Mutating a minibinder against a Variovorax DUF1653 protein

The target is a DUF1653 domain-containing protein from unclassified Variovorax.

Target sequence: MLTAVPTYFRHTDGGIYALTCFGKHTEDASNVVVYRHVWPFEPDTWVRPASEWLSRFKHIPEAEVIKALKGDREAAQAAITAAKAKRRAAAASQ

Starting binder sequence: NFEVYVWDLFEELAKKGKIEEALERVANAFKKEKKETGGKLDAADVIQYVKRIFDILAKLMGNEKKIERKAEKEIKKLEKKLQ

The two are predicted to dock like this:
Amino acid sequence: MLTAVPTYFRHTDGGIYALTCFGKHTEDASNVVVYRHVWPFEPDTWVRPASEWLSRFKHIPEAEVIKALKGDREAAQAAITAAKAKRRAAAASQ
Amino acid sequence: NFEVYVWDLFEELAKKGKIEEALERVANAFKKEKKETGGKLDAADVIQYVKRIFDILAKLMGNEKKIERKAEKEIKKLEKKLQ
Repeated sequence: MLTAVPTYFRHTDGGIYALTCFGKHTEDASNVVVYRHVWPFEPDTWVRPASEWLSRFKHIPEAEVIKALKGDREAAQAAITAAKAKRRAAAASQ
Repeated sequence: NFEVYVWDLFEELAKKGKIEEALERVANAFKKEKKETGGKLDAADVIQYVKRIFDILAKLMGNEKKIERKAEKEIKKLEKKLQ
């Protein structure tokens, strides 16, 4: 049921997400995280292995989210697109 | 922000097996925050929040039974420190 929990996290690329709930993968009973994109791209719901969460997401206060929602969406999108391109280029050169 | 501070502390110290140190720091931070807010921060709310942190971290780290057992013991200690 809904409770007060750490909800908002920022991905290492800069996007803001909300942790929605946990589940279990039917094939091996491993924990998964269900989460939702909040800012600056279109909302969407995602699932990933729970074990990957802490290395990629950092908890942020709701006040930081409110500030982001008032900011320049297109600039934030451009910054994240550039960060993703840089990461992909680095991975390709290994 | 008290909520983010507590989360970050438990994330770091639980990974290192230093839960007792984390709880001691939370108790100190609570006392400071309670003084600065004129007593608006309630010990019961802090305990409930810490319980939720343990539940979330247990799922994220994959050690549910071990963390739950540890959490029960440590939360009782925290209740005493906060009251």

All structures and binding effects described here are computed predictions, and none has been measured in an experiment.

What does lysine in place of Leu60, in the binder's third helix, do to the starting design? It is predicted to be strongly deleterious. The leucine sits against the target's Phe22, Ala50, Trp53 and Leu54, whereas the mutant cannot be placed reliably on the target. A charge is probably costly in so hydrophobic a patch. The starting design remains the template, the best design so far and the basis for each new round.

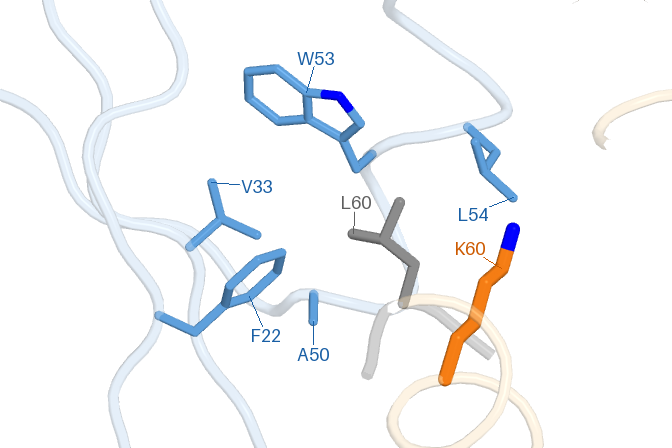
Lysine in place of Leu60, laid onto the template's pose near target Phe22, Trp53 and Leu54, with the old side chain gray, the new one orange and target residues blue. The close-ups each come from a single predicted structure, whose polar contacts are dashed; the discussion ignores those that don't recur across predictions.

How about serine in place of Asn1 and tyrosine in place of Phe2, at the binder's N-terminus? The pair is predicted to be deleterious. Tyr2 gains a contact with target Leu2, but Ser1 gives up the asparagine's contact with target Pro61, and binder Val4 leaves target Ile60. Either mutation could be responsible.

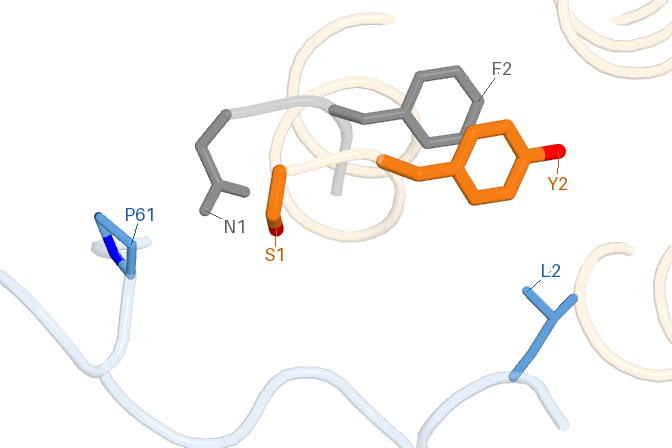
Serine in place of Asn1 and tyrosine in place of Phe2, with target Leu2 and Pro61.

What happens with leucine in place of Arg52 and glutamate in place of Lys59, both in the third helix? The predicted effect is strongly deleterious. Arg52 hydrogen-bonds to target Thr3 and touches Val5, while Lys59 lies against target Phe22 and makes a backbone hydrogen bond to Asn31. Replacing both positive side chains leaves no dependable binding arrangement, and their effects cannot be separated.

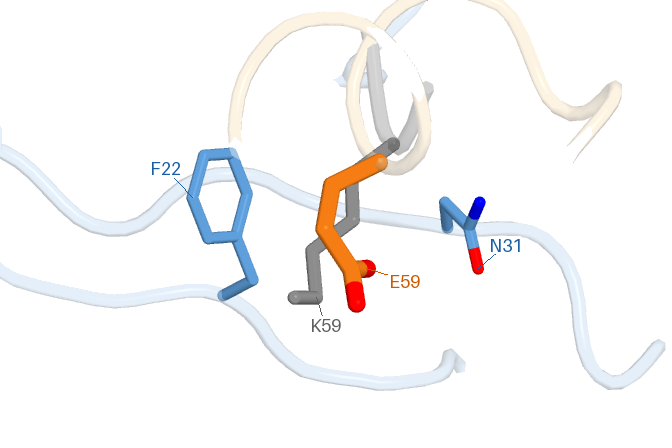
Glutamate in place of Lys59, with target Phe22 and Asn31.

How does the binder fare with arginine in place of Leu60? This is predicted to be strongly deleterious, and the binder's position on the target again becomes uncertain. Like lysine, arginine has a long carbon chain, but its charged tip presumably suits the nonpolar site far less well than leucine does.

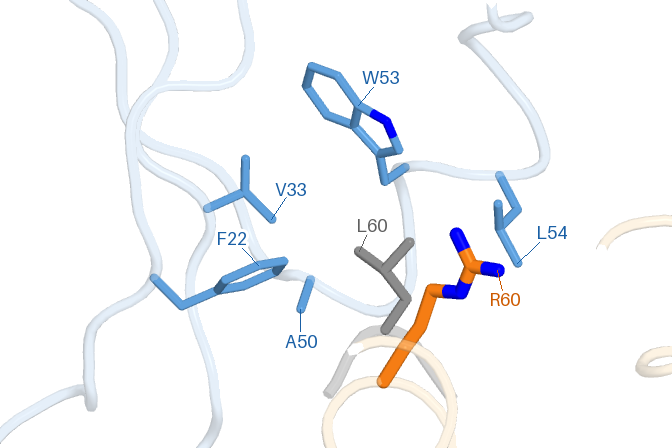
Arginine in place of Leu60, laid onto the template's pose near target Phe22, Trp53 and Leu54.

What comes of phenylalanine in place of Leu41, in a binder loop? The prediction is roughly neutral, so the template stays. The leucine has no consistent partner, while the ring reaches target Met1 and Leu2, and binder Glu3 gains hydrogen bonds to target Thr3. Extra contacts alone need not improve a design.

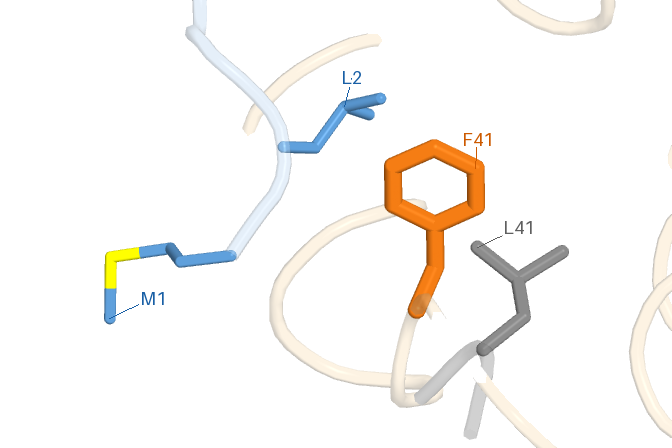
Phenylalanine in place of Leu41, with target Met1 and Leu2.

What if the third helix carries methionine in place of Ile56 and tryptophan in place of Leu60? Together they are predicted to be strongly deleterious. Ile56 normally meets target Pro6 and shares target Phe22 with Leu60, but the mutant yields no trustworthy complex. Both replacements are hydrophobic, so size or shape may be the problem, at either position.

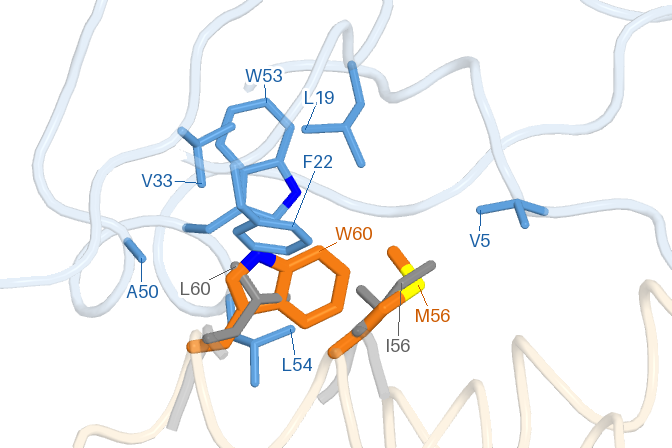
Methionine in place of Ile56 and tryptophan in place of Leu60, with target Leu19, Phe22, Trp53 and Leu54.

What about alanine in place of Val4 and leucine in place of Phe10, in the first helix? This pair is predicted to be beneficial and becomes the template. Val4 touches target His59, Ile60 and Pro61, while the smaller alanine keeps only Pro61. Neither residue at binder position 10 steadily meets the target. Elsewhere, binder Val46 and Tyr49 gain contacts with target Leu2, perhaps because the helices settle differently, though neither mutation can be credited alone.

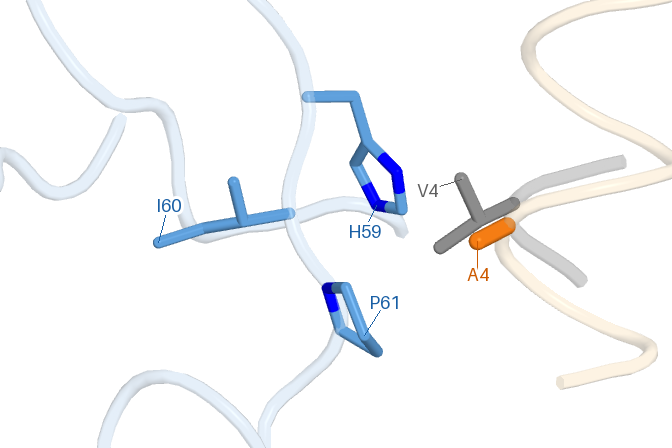
Alanine in place of Val4, with target His59, Ile60 and Pro61.

On this template, what does alanine in place of Val46 do? The mutation is predicted to be deleterious. Valine reaches from the third helix to target Leu2, and alanine seems too short to do so. Binder Trp7, Tyr49 and Ile56 also lose touch with target Pro6.

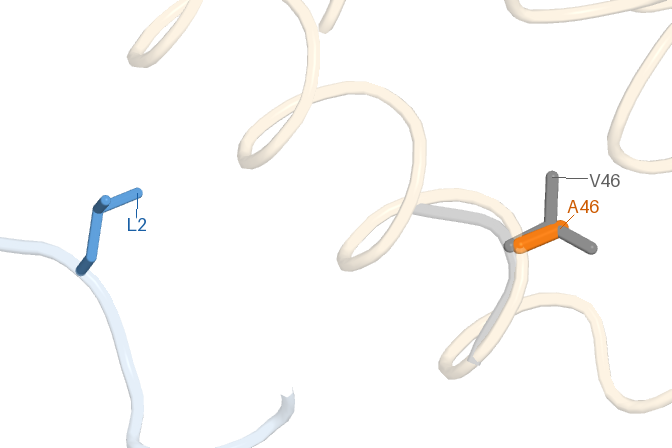
Alanine in place of Val46, with target Leu2.

What does tyrosine in place of Phe2 do by itself? Its predicted effect is about neutral, and it is not kept. Phe2 now touches target Leu2, and tyrosine loses that contact at no clear cost. The same target Pro6 contacts vanish as in the previous round, so they are unlikely to explain that setback.

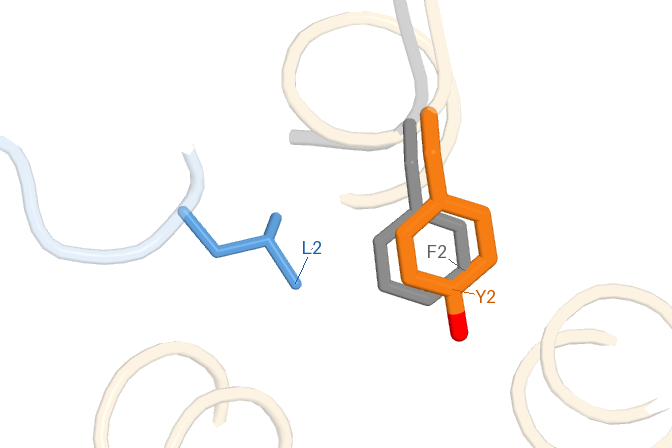
Tyrosine in place of Phe2, with target Leu2.

And phenylalanine in place of Val46? It is predicted to be essentially neutral, so valine stays. Both side chains rest against target Leu2. Taken with the alanine result, this suggests that reaching the leucine is useful on this template, while further bulk adds little.

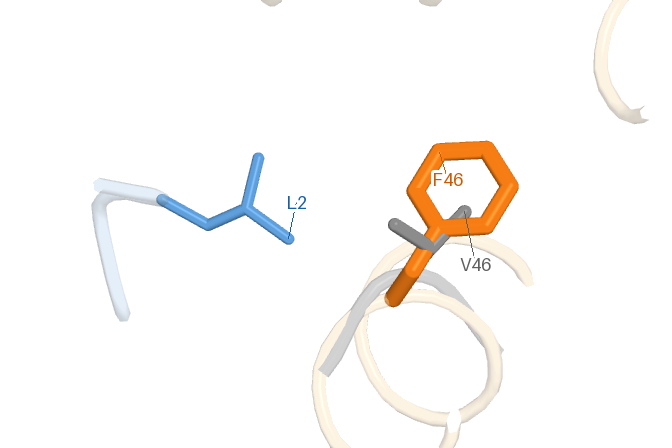
Phenylalanine in place of Val46, with target Leu2.

How does the template respond to valine in place of Ile56? The prediction is close to neutral, and isoleucine is retained. One carbon shorter, valine keeps target Phe22 but loses Pro6. Binder Trp7 picks up target Thr7 and binder Met61 picks up target Leu54, which may compensate.

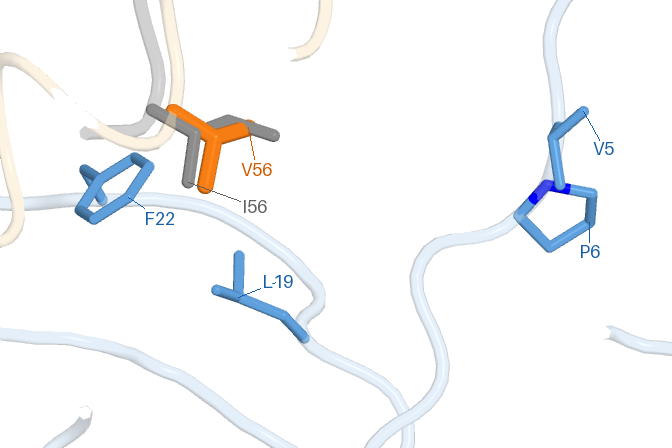
Valine in place of Ile56, with target Pro6, Leu19 and Phe22.

What follows from glutamate in place of Leu41? It is predicted to be deleterious. The loop leucine touches target Leu2 on this template, and so does the glutamate. A carboxylate is plausibly a poorer neighbour for that hydrophobic side chain, although shifts in the contacts of binder Arg52 could also contribute.

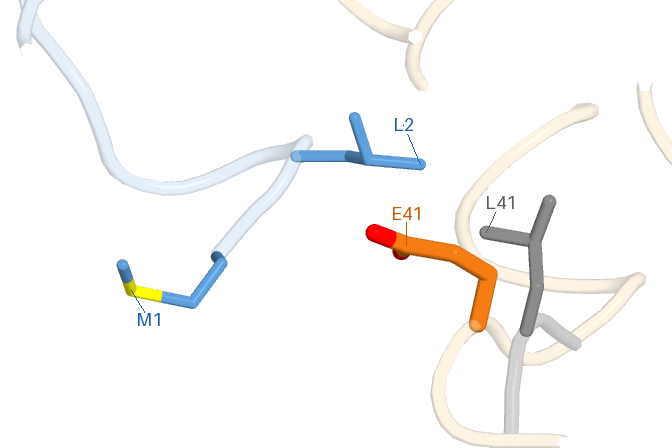
Glutamate in place of Leu41, with target Met1 and Leu2.

What is the effect of histidine in place of Gln48, in the third helix? It is predicted to be beneficial, and joins Ala4 and Leu10 in the template. Glutamine has no lasting contact, whereas histidine lies against target Thr3, perhaps because its flat ring offers a firmer surface. Binder Glu3 also gains contacts with target His59 and Pro61, while binder Leu41 and Val46 ease away from target Leu2.

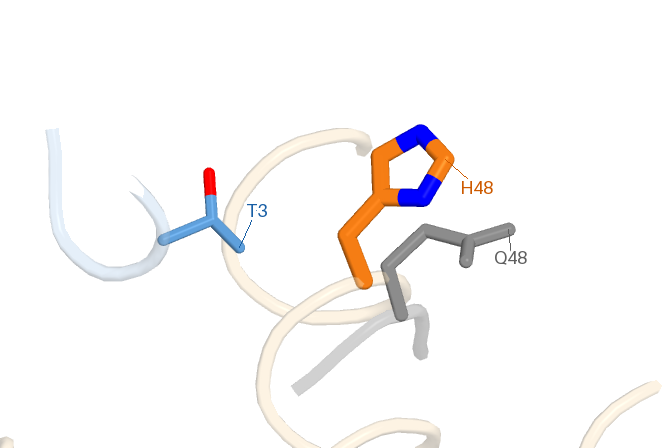
Histidine in place of Gln48, with target Thr3.

How does lysine in place of Arg52 compare? The swap is predicted to be deleterious despite preserving the charge. Arginine hydrogen-bonds to the backbone of target Leu2 and Val5 and leans on Thr3. Lysine only rests against Val5, and binder His48 loses target Thr3. The broad hydrogen-bonding group of arginine appears to matter here.

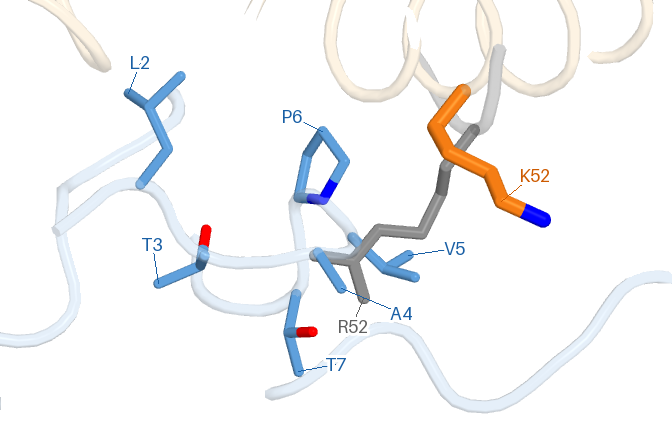
Lysine in place of Arg52, with the target stretch from Leu2 to Thr7.

What do valine in place of Glu11 and methionine in place of Leu60 do together? The combination is predicted to be strongly deleterious. Val11, in the first helix, meets target Leu54, which the glutamate only grazes, and Met60 keeps all of the leucine's partners. These local contacts do not explain the result. Binder Glu3 and Ala4 both lose target Pro61, hinting that one or both mutations shift the first helix.

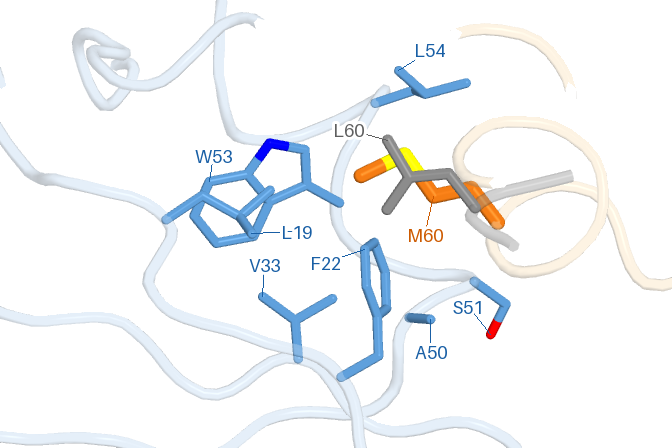
Methionine in place of Leu60, with target Phe22, Ala50, Trp53 and Leu54.

What about serine in place of Trp7, in the first helix? The prediction is strongly deleterious. Tryptophan spans target Thr7, Phe9 and His59. Serine touches target Pro6 and hydrogen-bonds to His59, but probably cannot replace the surface of a large aromatic ring. Binder Asn1, Phe2 and Glu3 lose contacts too.

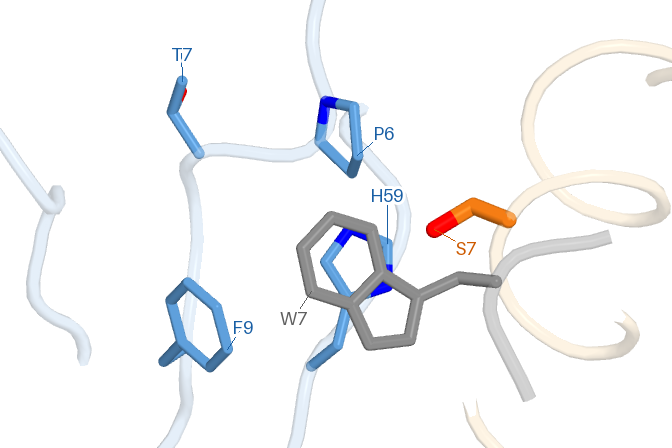
Serine in place of Trp7, with target Pro6, Thr7, Phe9 and His59.

What happens with valine in place of both Leu41 and Ile56? This is predicted to be strongly deleterious. Position 41 only brushes target Leu2 either way, but Val56 keeps just target Phe22, whereas isoleucine now also reaches Thr7 and Leu19. Binder Arg52 loses its hydrogen bond to the backbone of target Leu2. Since Val56 alone is about neutral on the earlier template, the cost may come from Val41, the pairing or the changed template.

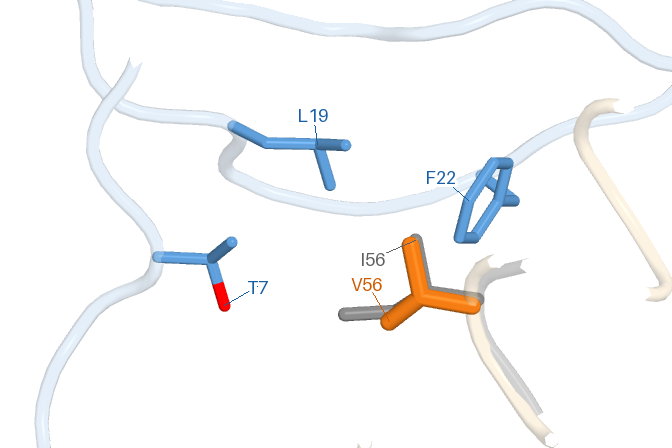
Valine in place of Ile56, with target Thr7, Leu19 and Phe22.

What does threonine in place of Glu3 do to the binder? It is predicted to be strongly deleterious. From the first helix, glutamate touches target Leu2, His59 and Pro61 and hydrogen-bonds to the backbone of Glu62. Threonine keeps only Leu2, and is likely too short to bridge these parts of the target.

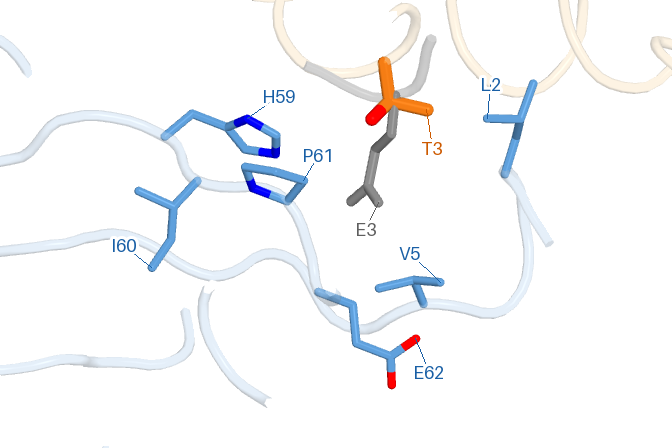
Threonine in place of Glu3, with target Leu2, His59, Pro61 and Glu62.

The best design overall carries alanine in place of Val4, leucine in place of Phe10 and histidine in place of Gln48. Together these are predicted to be strongly beneficial relative to the start, and the interface is modelled with confidence.

Final binder sequence: NFEAYVWDLLEELAKKGKIEEALERVANAFKKEKKETGGKLDAADVIHYVKRIFDILAKLMGNEKKIERKAEKEIKKLEKKLQ

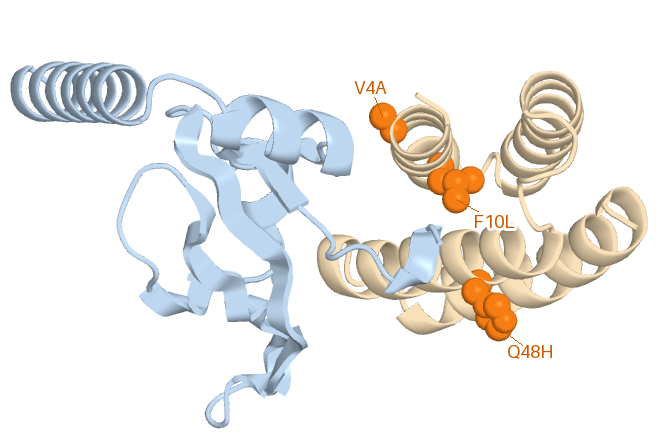
The whole final complex, with the target pale blue, the binder pale orange and the side chains of Ala4, Leu10 and His48 as orange spheres.

The predictions favor a binder that covers the target's hydrophobic patch with medium-sized, branched side chains. Binder Leu60 fits against target Phe22, Ala50, Trp53 and Leu54, with binder Ile56 alongside. Charged residues at position 60 are best avoided, and tryptophan and methionine also fare badly there, though each appears only with another mutation.

In the first helix, the predictions favor a large aromatic at position 7 and the reach of glutamate at position 3, along with the Ala4 and Leu10 pair. The target's N-terminal stretch is best met by binder Arg52, which hydrogen-bonds to its backbone, and by binder His48 against target Thr3. Binder Asp45 also hydrogen-bonds to that stretch, and binder Asp8 forms a salt bridge with target Lys58, although no round tests either. Extra bulk at binder positions 41 and 46 brings no clear predicted gain, while glutamate at 41, alanine at 46, lysine at 52 and short polar side chains at 3 or 7 are choices to avoid.